The target is a HigB family toxin from a type II toxin-antitoxin system of Alphaproteobacteria, possibly one domain of the full protein.

Target sequence: MRVIARNVLLTYARVHAETAIPLERWYRLVRAANWTSMDDIRRAAPKSKVLNRDRIRFEVAGGDYRLIAAFDFRRQIAFVKFIGTHAEYDAIDALTVARF

Starting antibody Fv, with heavy chain (HC) and light chain (LC) each numbered sequentially: VH: QVQLTESGPGLVAPSQSLSITCTVSGFSLTSSSVHWVRQPPGKGLEWLVVIYGNGSTAYNSALKSRLSISKDNSKSQVFLKMNSLQTDDTAMYYCARGRHLGYWGQGTTLTVSS VL: DIELTQSPATLSVTPGDSVSLSCRASQSIVENLHWYQQKSHESPRLLIKYADELASGIPSRFSGSGSGTDFTLSINSVETEDFGMYFCQQNFDGSLTFGGGTKLEIK

Computed backbone of the complex, before any changes:
């Protein structure tokens, strides 16, 4: 699937070095995938949580970080909407956040 | 510390309007959603409405014609208005924060009676 | 709207019993199911979020399971403080709905 945008992940990892390897792993997983449903994503990332029809929250770096992506399965696109600590994630509105 | 506090009129006559305020602290209304939920005496919980951090809203479809929600981000206040009150609108009214309602106010009682 | 059906309506138990409460959704909500406890004269308290995540400060005797349409709240060894109302809630499809509740009462 296409990831919009990889540069968001690289920029975040520059400031939060401990996320560099986990975010690259997440990127490669999504890039190589051809998921057609949230169930496909859940099988590949069992610790993820589906937030609604198109948004899913991932755990990154041993659960210290959260990533929210919106998926368009028909167009095969993943849109990164949020990256932050679990404390920052608890403070934001996961269904409407659009930091990217 | 996250806190929510409801304030309202307590007693209202039928056919009149309810106006209640949720005052919040410990979080920003620009990044968190606030919900209104009511509970008639001895009954279950009924969701009414949400206002999201970006100002978008969603309403309980059965009550949408009588409800409106707004907020003042700088005053940390969320406002609920409900028109055409009937006696079966008598309930405890709560405001709550977040998608999974992790923080609740103490509630304010509304009695609709002549 | 997505309807939630809770069963049983009332569950009478002795402290120390282990119990399970059921919540069934009218359509798949994947894992967008949350559980609340409400004691007399109190506001609801979040117990479980996203079907199986224990909320902060909740004792480990509470656990949740399920996905799709069938969800369970489990209490391992009920304590006297656990008696009260239990509600499930979904927020999958842009609206929120609560189940009708299960009353957990002392036998």
């Amino acid at each position: 699937m296409r990831v919009i945008a990889r540069n968001v992940l690289l920029t975040y990892a520059r400031v939060h070095a401990e996320t560099a390897i986990p975010l690259e792993r997440w990127y490669r997983l999504v890039r190589a995938a051809n998921w057609t449903s949230m169930d496909d994503i859940r099988r590949a990332a069992p610790k993820s949580k589906v937030l609604n029809r198109d948004r899913i929250r991932f755990e990154v770096a041993g659960g210290d970080y959260r990533l929210i992506a919106a998926f368009d399965f028909r167009r095969q696109i993943a849109f990164v909407k949020f990256i932050g600590t679990h404390a920052e994630y608890d403070a934001i509105d996961a269904l409407t956040v659009a930091r990217f | 510390q996250v806190q929510l506090t409801e304030s309202g009129p307590g007693l209202v006559a039928p056919s009149q309007s309810l106006s209640i305020t949720c005052t919040v602290s410990g979080f920003s209304l620009t990044s968190s959603s606030v919900h209104w939920v009511r509970q008639p005496p001895g009954k279950g919980l009924e969701w009414l409405v949400v206002i999201y951090g970006n100002g978008s809203t969603a309403y309980n479809s059965a009550l949408k014609s009588r409800l409106s929600i707004s907020k003042d981000n700088s005053k940390s206040q969320v406002f609920l208005k409900m028109n055409s009150l009937q006696t079966d609108d008598t309930a405890m009214y709560y405001c709550a924060r977040g998608r999974h309602l992790g923080y609740w106010g103490q509630g304010t009682t509304l009695t609709v009676s002549s | 709207d997505i309807e939630l059906t809770q069963s049983p309506a009332t569950l009478s138990v002795t402290p120390g019993d282990s119990v399970s409460l059921s919540c069934r959704a009218s359509q798949s909500i994947v894992e967008n199911l949350h559980w609340y406890q409400q004691k007399s004269h109190e506001s609801p308290r979040l117990l479980i979020k996203y079907a199986d995540e224990l909320a902060s400060g909740i004792p480990s005797r509470f656990s949740g399971s399920g996905s799709g349409t069938d969800f369970t709240l489990s209490i391992n060894s009920v304590e006297t403080e656990d008696f009260g109302m239990y509600f499930c809630q979904q927020n999958f499809d842009g609206s929120l709905t609560f189940g009708g509740g299960t009353k957990l009462e002392i036998k």

All structures and binding effects here were inferred by computation, not observed in experiments.

The first variant, HC N54F with LC F92G, made the modelled interaction much weaker. LC Phe92 had rested against the target's Asn52, while HC Asn54 only grazed target Thr96. Glycine removed a packing ring on one chain as phenylalanine added bulk on the other. No reliable binding arrangement emerged, so neither edit could be singled out, and the starting design remained the parent sequence.

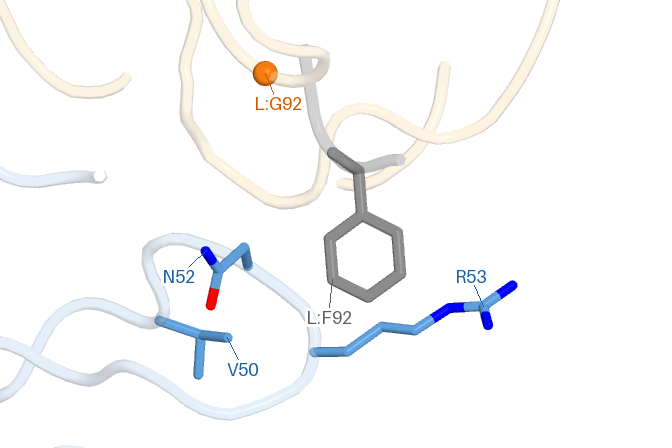
LC F92G beside target Val50, Asn52 and Arg53, with the old side chain gray, the new one orange and target residues blue. Throughout, dashed lines are the polar contacts of just the one model drawn; some don't hold up in repeat predictions, and the text doesn't count them.

LC F92Y/D93G left predicted binding about where it was. LC Tyr92 lay against the target's Asn52 just as phenylalanine had. LC Gly93 gave up the aspartate's salt bridge to target Arg53 and only brushed Leu51 and Asn52. That bridge may have been worth little, as is common for charge pairs exposed to water. Neither edit was kept.

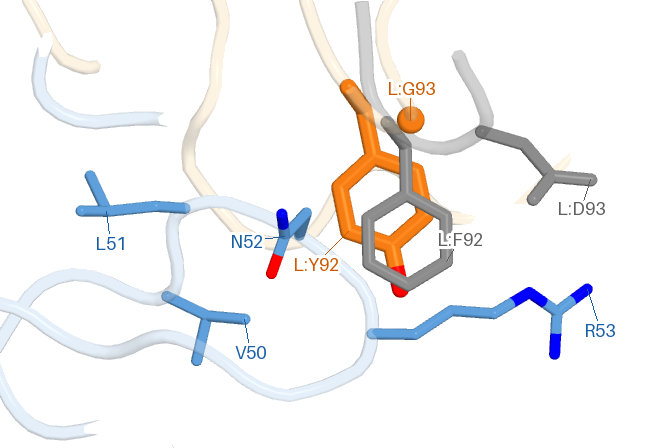
LC F92Y/D93G with target Val50, Leu51, Asn52 and Arg53.

HC G53R/N54L was predicted to diminish binding sharply and was dropped. In the parent sequence, HC Gly53 and Asn54 made only glancing contact with the target's Asp93 and Thr96, respectively. Arginine might seem a natural partner for the aspartate, but the variant could not be placed on the target with any confidence. Larger side chains may have crowded this part of CDR-H2 or changed its shape.

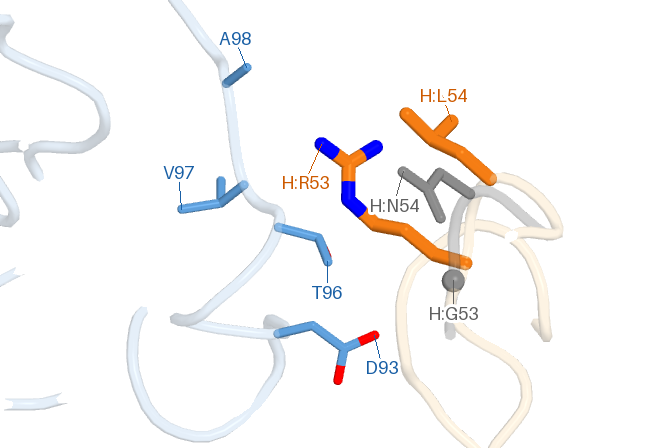
HC G53R/N54L near target Asp93, Thr96, Val97 and Ala98.

With HC R99H and LC V30Y, the modelled interaction became much stronger. In CDR-H3, HC Arg99 had hydrogen-bonded to the backbone of target Leu51, whereas histidine settled against Ala94. In CDR-L1, LC Val30 had packed only against target Val50, but tyrosine also reached Met38 and Arg42 on a helix. LC Ser67 gained a hydrogen bond to that arginine, and LC Phe92 picked up target Leu51. The broader coverage by the tyrosine ring was a plausible contributor, although the two edits shared the credit. This variant became the parent sequence.

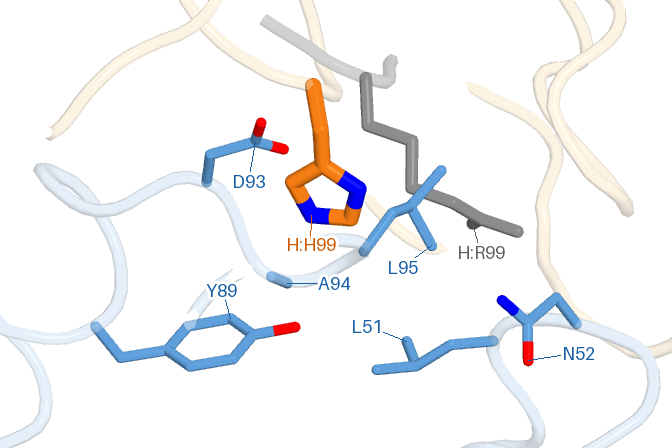
HC R99H among target Leu51, Asn52, Tyr89, Asp93, Ala94 and Leu95.

Combining HC S33Y with LC N91H weakened the modelled interaction. Both original residues had been marginal contacts. HC Tyr33 now pressed on the target's Asp93, and LC His91 and HC His99 on its Leu95. However, the backbone hydrogen bond between HC Ser31 and target Asp93 disappeared, as did the bond from LC Ser67 to target Arg42. The added bulk seemed to cost more in polar contacts than it returned in packing, and the edits were discarded.

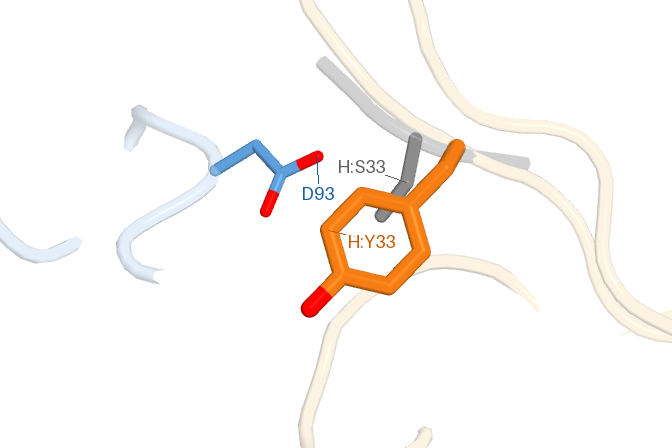
HC S33Y next to target Asp93.

HC S33K/R97M was also predicted to diminish binding. HC Lys33 formed a salt bridge with target Asp93, while HC Met97 retained only the arginine's faint contact with Ala91, losing that with Asp90. HC Phe27 gained packing on target Ala91 and HC His100 a hydrogen bond to Asp90, but LC Asn32 stopped packing against target Leu51. These mostly favorable-looking changes did not readily explain the decline. The parent sequence stayed.

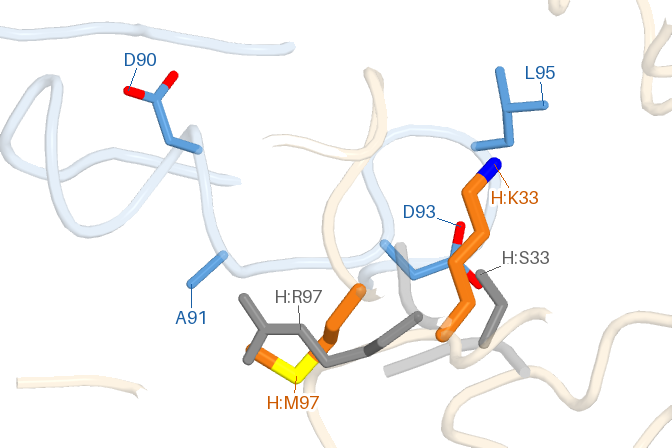
HC S33K/R97M with target Asp90, Ala91, Asp93 and Leu95.

A large drop in predicted binding followed HC S31N with LC Y30V, and neither was kept. HC Asn31 preserved the backbone hydrogen bond to target Asp93. LC Val30 held on to the target's Val50 but no longer covered Met38 or Arg42. Nearby, LC Glu31 gained a hydrogen bond to the target's Val50 backbone, LC Asn32 shifted its bond from Val50 to Leu51, and LC Tyr50 lost one to target Tyr89. Losing the ring probably mattered in this setting, though so might the rearrangement around it.

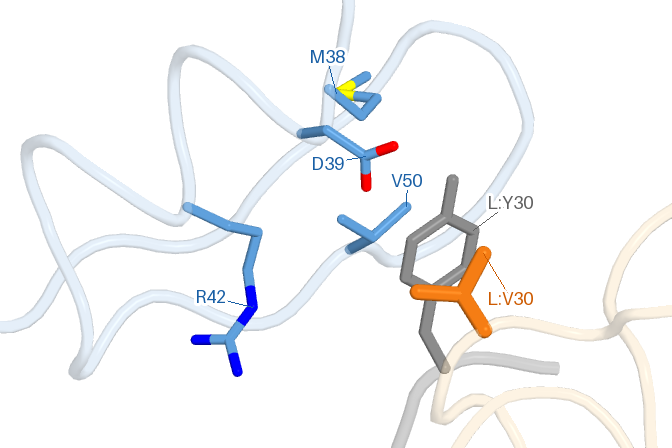
LC Y30V with target Met38, Asp39, Arg42 and Val50.

LC Y30F/D52P gave a weaker modelled interaction and was set aside. LC Phe30 still covered target Met38 and Val50 but not Arg42, which also lost its hydrogen bond from LC Ser67. In CDR-L2, proline eliminated the salt bridge from LC Asp52 to the target's Lys49. The variant thus loosened its hold on two basic side chains, and either loss could have been responsible.

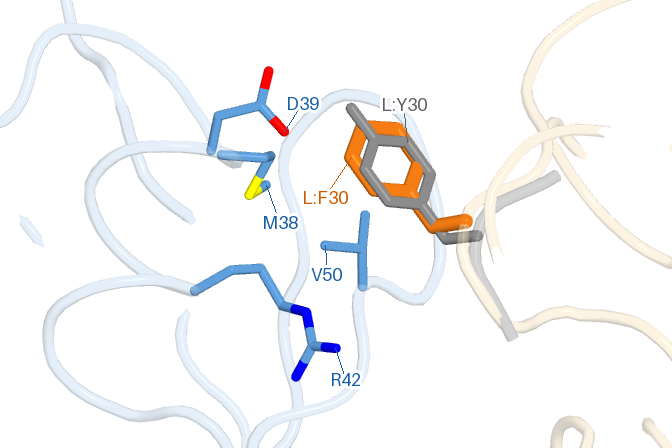
LC Y30F with target Met38, Asp39, Arg42 and Val50.

HC S31N paired with LC E31N was predicted to boost binding. HC Asn31 again kept the backbone bond to target Asp93. LC Glu31 had formed a salt bridge with the target's Arg42, whereas asparagine packed against Arg42 and Lys49 and hydrogen-bonded to the backbone of Ser48 and Val50. A short, neutral amide apparently suited this exposed loop backbone better than the longer acid.

Around it, LC Asn32 gained a bond to the target's Leu51 backbone in place of packing there, and LC Tyr30 exchanged target Arg42 for Asp39. HC His99 bonded to target Tyr89, while HC Ser32 lost its bond to Ala91. Both edits entered the parent sequence.

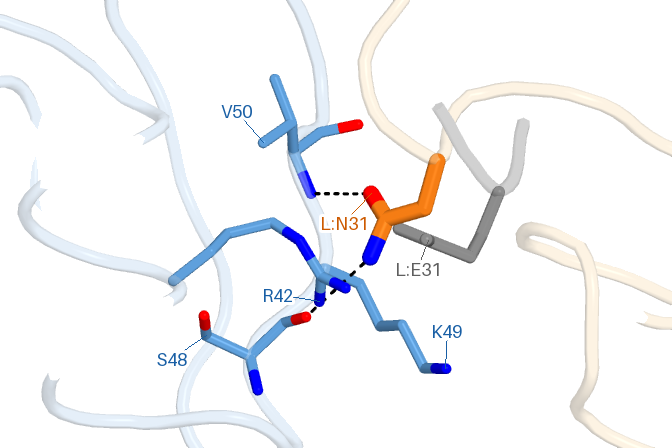
LC E31N with target Arg42, Ser48, Lys49 and Val50.

The modelled interaction grew stronger with LC N91G/F92Y, which became the next parent sequence. In CDR-L3, LC Tyr92 covered target Val50, Asn52 and Arg53 as phenylalanine had. LC Asn91 had merely skimmed the target's Leu51 and Leu95, and glycine skimmed only Leu51. HC His99 lost its bond to target Tyr89. The contacts did not account for the gain, though glycine may have relieved crowding or let the loop relax.

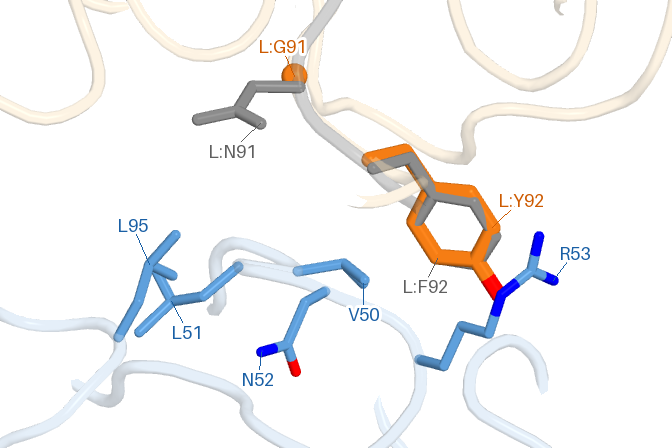
LC N91G/F92Y with target Val50, Leu51, Asn52, Arg53 and Leu95.

HC R97H with LC N31S was predicted to diminish binding greatly. HC Arg97 had by now been hydrogen-bonding to the backbone of target Asp90, but histidine only grazed Ala91. LC Ser31 lost the asparagine's bonds to the target's Ser48 and Val50 and most of its contact with Arg42 and Lys49. Packing by HC Tyr52 on target Leu95 and by LC Tyr30 on Asp39 also went. Both replacements were probably too short to reach the backbone, and neither was retained.

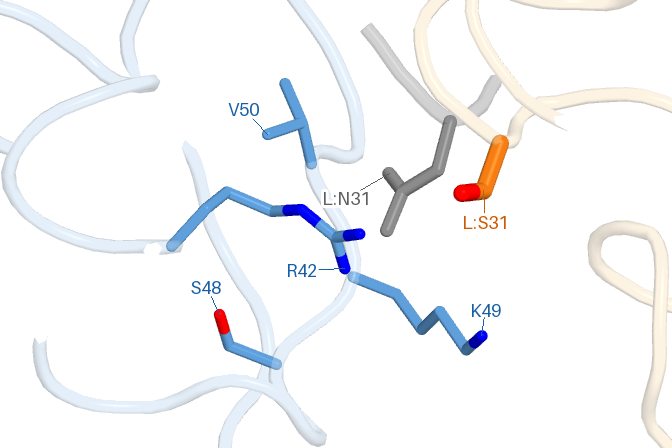
LC N31S with target Arg42, Ser48, Lys49 and Val50.

The variant carrying HC S33G and LC N32T had a weaker modelled interaction. HC Ser33 had held target Asp93 through both its side chain and its backbone, and glycine kept neither bond. LC Thr32 still bonded to the target's Val50 backbone but missed Leu51, while LC Asn31 traded its bond to target Ser48 for one to Arg42. Thinner hydrogen bonding on both target loops was the likely cost, so the parent sequence was unchanged.

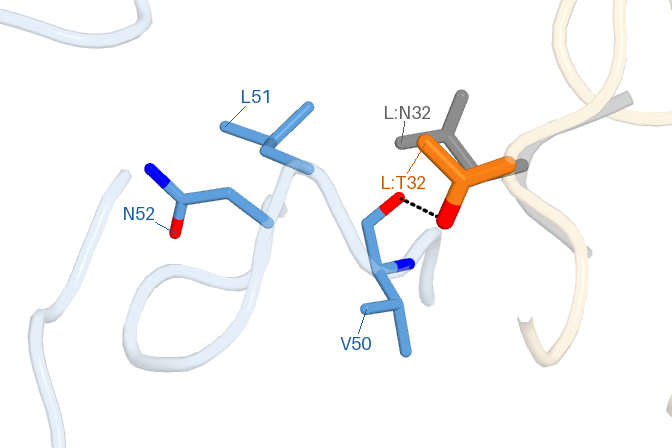
LC N32T with target Val50, Leu51 and Asn52.

HC S32T with LC G91S lowered predicted binding and was not kept. In the parent sequence, HC Ser32 had regained its hydrogen bond to the backbone of target Ala91. Threonine lost it despite also carrying a hydroxyl, perhaps because the extra methyl group turned the side chain. LC Ser91, like glycine, hardly met target Leu51, so any penalty there was not visible in the contacts.

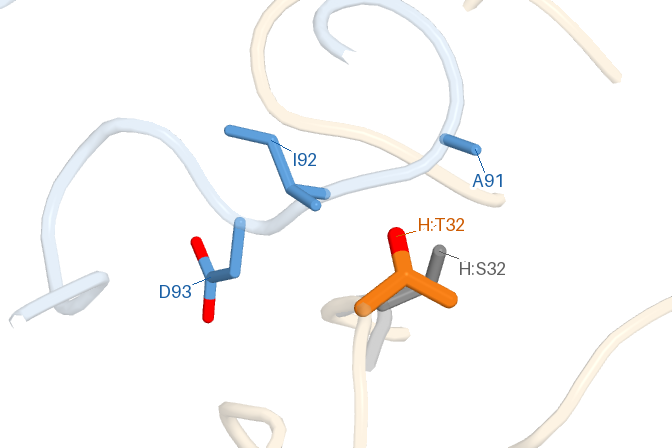
HC S32T with target Ala91, Ile92 and Asp93.

LC Y30N/N32E left the modelled interaction much weaker, with no dependable placement on the target. LC Tyr30 had covered target Met38, Asp39 and Val50, and LC Asn32 had bonded to the backbone of Val50 and Leu51. Asparagine offers little nonpolar surface, and a charged glutamate cannot donate hydrogen bonds as an amide does. Either change could have undermined CDR-L1, and both were dropped.

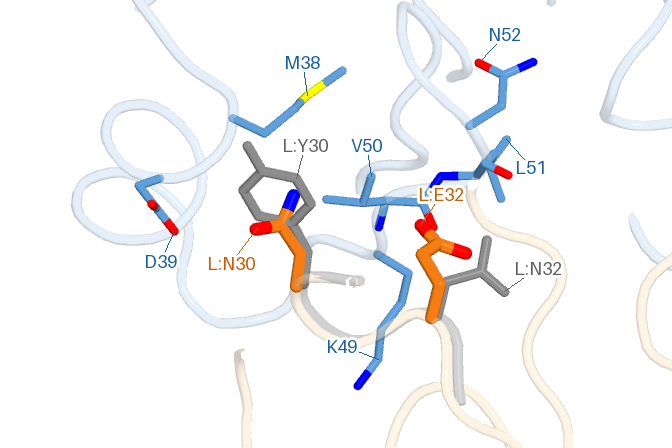
LC Y30N/N32E laid onto the parent sequence's pose, with target Met38, Asp39, Lys49, Val50, Leu51 and Asn52.

Predicted binding held roughly steady with HC N31L/R97K. HC Leu31 kept the bond to target Asp93, as expected for a contact made through the backbone. HC Lys97 lost the arginine's bond to target Asp90 and stayed only loosely near it. That bond therefore looked dispensable, which pointed toward LC N31S as the costlier partner of HC R97H earlier. The parent sequence stood.

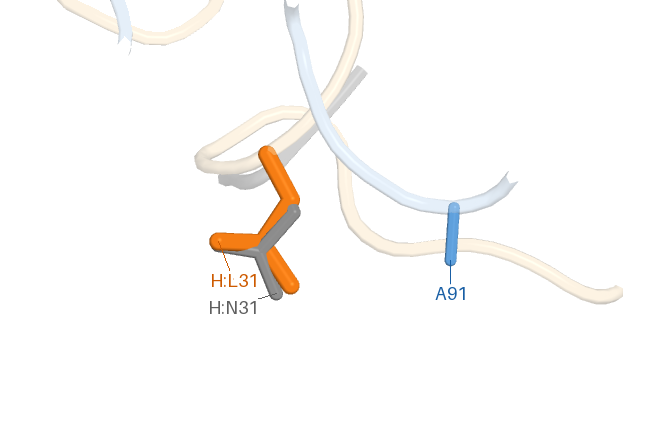
HC N31L near target Ala91.

HC G53A with LC Y30V made little difference to the modelled interaction and was not adopted. HC Ala53 preserved glycine's backbone hydrogen bond to target Asp93 and added packing there. LC Val30 lost the target's Met38 and Asp39 but contacted Arg42 and Val50, and LC Tyr92 gained a backbone bond to target Arg53. The same LC Y30V edit had earlier accompanied a large loss. The new contacts, or the presence of LC Asn31, may have compensated, so the tyrosine's value seemed to depend on its surroundings.

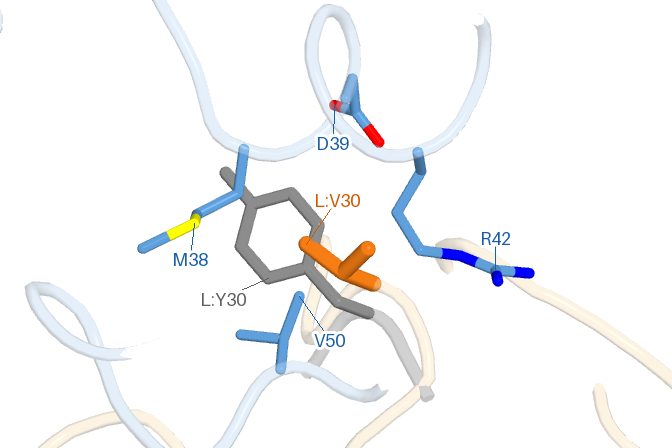
LC Y30V with target Met38, Asp39, Arg42 and Val50.

HC H99Q with LC Y92F left predicted binding essentially unchanged, and the parent sequence was retained. HC Gln99 stayed against target Ala94 and swapped packing on Leu95 for a hydrogen bond to Tyr89. LC Phe92 covered the same target residues as tyrosine: Val50, Asn52 and Arg53. The hydroxyl appeared to add little, hinting that LC N91G had driven the earlier gain, although it was never tested alone.

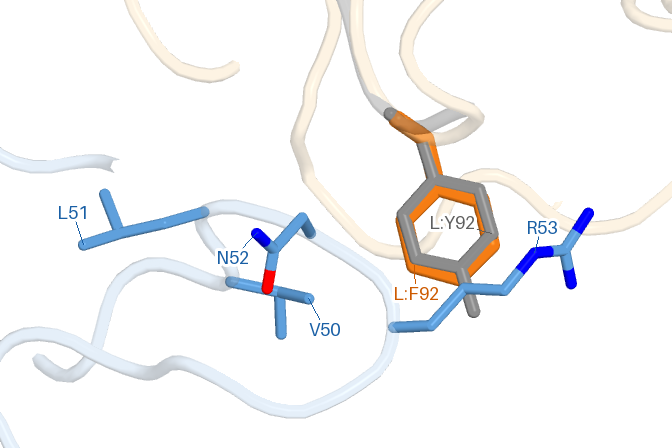
LC Y92F with target Val50, Leu51, Asn52 and Arg53.

The best design overall carried HC S31N/R99H and LC V30Y/E31N/N91G/F92Y. Its modelled interaction was much stronger than that of the starting design, and its interface was predicted with confidence.

Final sequence: VH: QVQLTESGPGLVAPSQSLSITCTVSGFSLTNSSVHWVRQPPGKGLEWLVVIYGNGSTAYNSALKSRLSISKDNSKSQVFLKMNSLQTDDTAMYYCARGHHLGYWGQGTTLTVSS VL: DIELTQSPATLSVTPGDSVSLSCRASQSIYNNLHWYQQKSHESPRLLIKYADELASGIPSRFSGSGSGTDFTLSINSVETEDFGMYFCQQGYDGSLTFGGGTKLEIK

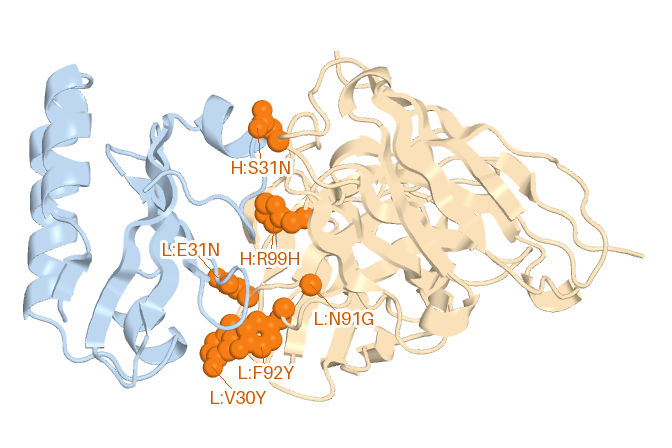
The whole final complex, with the target pale blue, the binder pale orange and side chains that differ from the start as orange spheres.

For this target, the predictions favor a binder that hydrogen-bonds to two loops. Along the target's Ser48 to Leu51, they favor asparagines at LC 31 and 32 to engage the backbone. Flanking these, they favor tyrosine at LC 30 over target Met38, Asp39 and Val50, though valine was tolerated in one setting, and either aromatic ring tried at LC 92 over target Val50, Asn52 and Arg53. LC Tyr50 packed on the target's Lys49 and Leu51, while LC Asp52 and Glu53 paired with its Lys49 and Arg57.

Around the target's Ala91 to Thr96, the predictions favor serines at HC 32 and 33, glycine or alanine at HC 53, and histidine or glutamine at HC 99 against target Ala94, with HC Tyr52 covering Leu95 and Thr96. HC 31 bonded through its backbone and accepted varied side chains. Since edits always came in pairs, these preferences are inferences, but the things to avoid appear to be bulk at HC 33, 53 and 54, a side chain at LC 91, loss of the ring at LC 92, and trading the CDR-L1 backbone hydrogen bonds for a charge pair.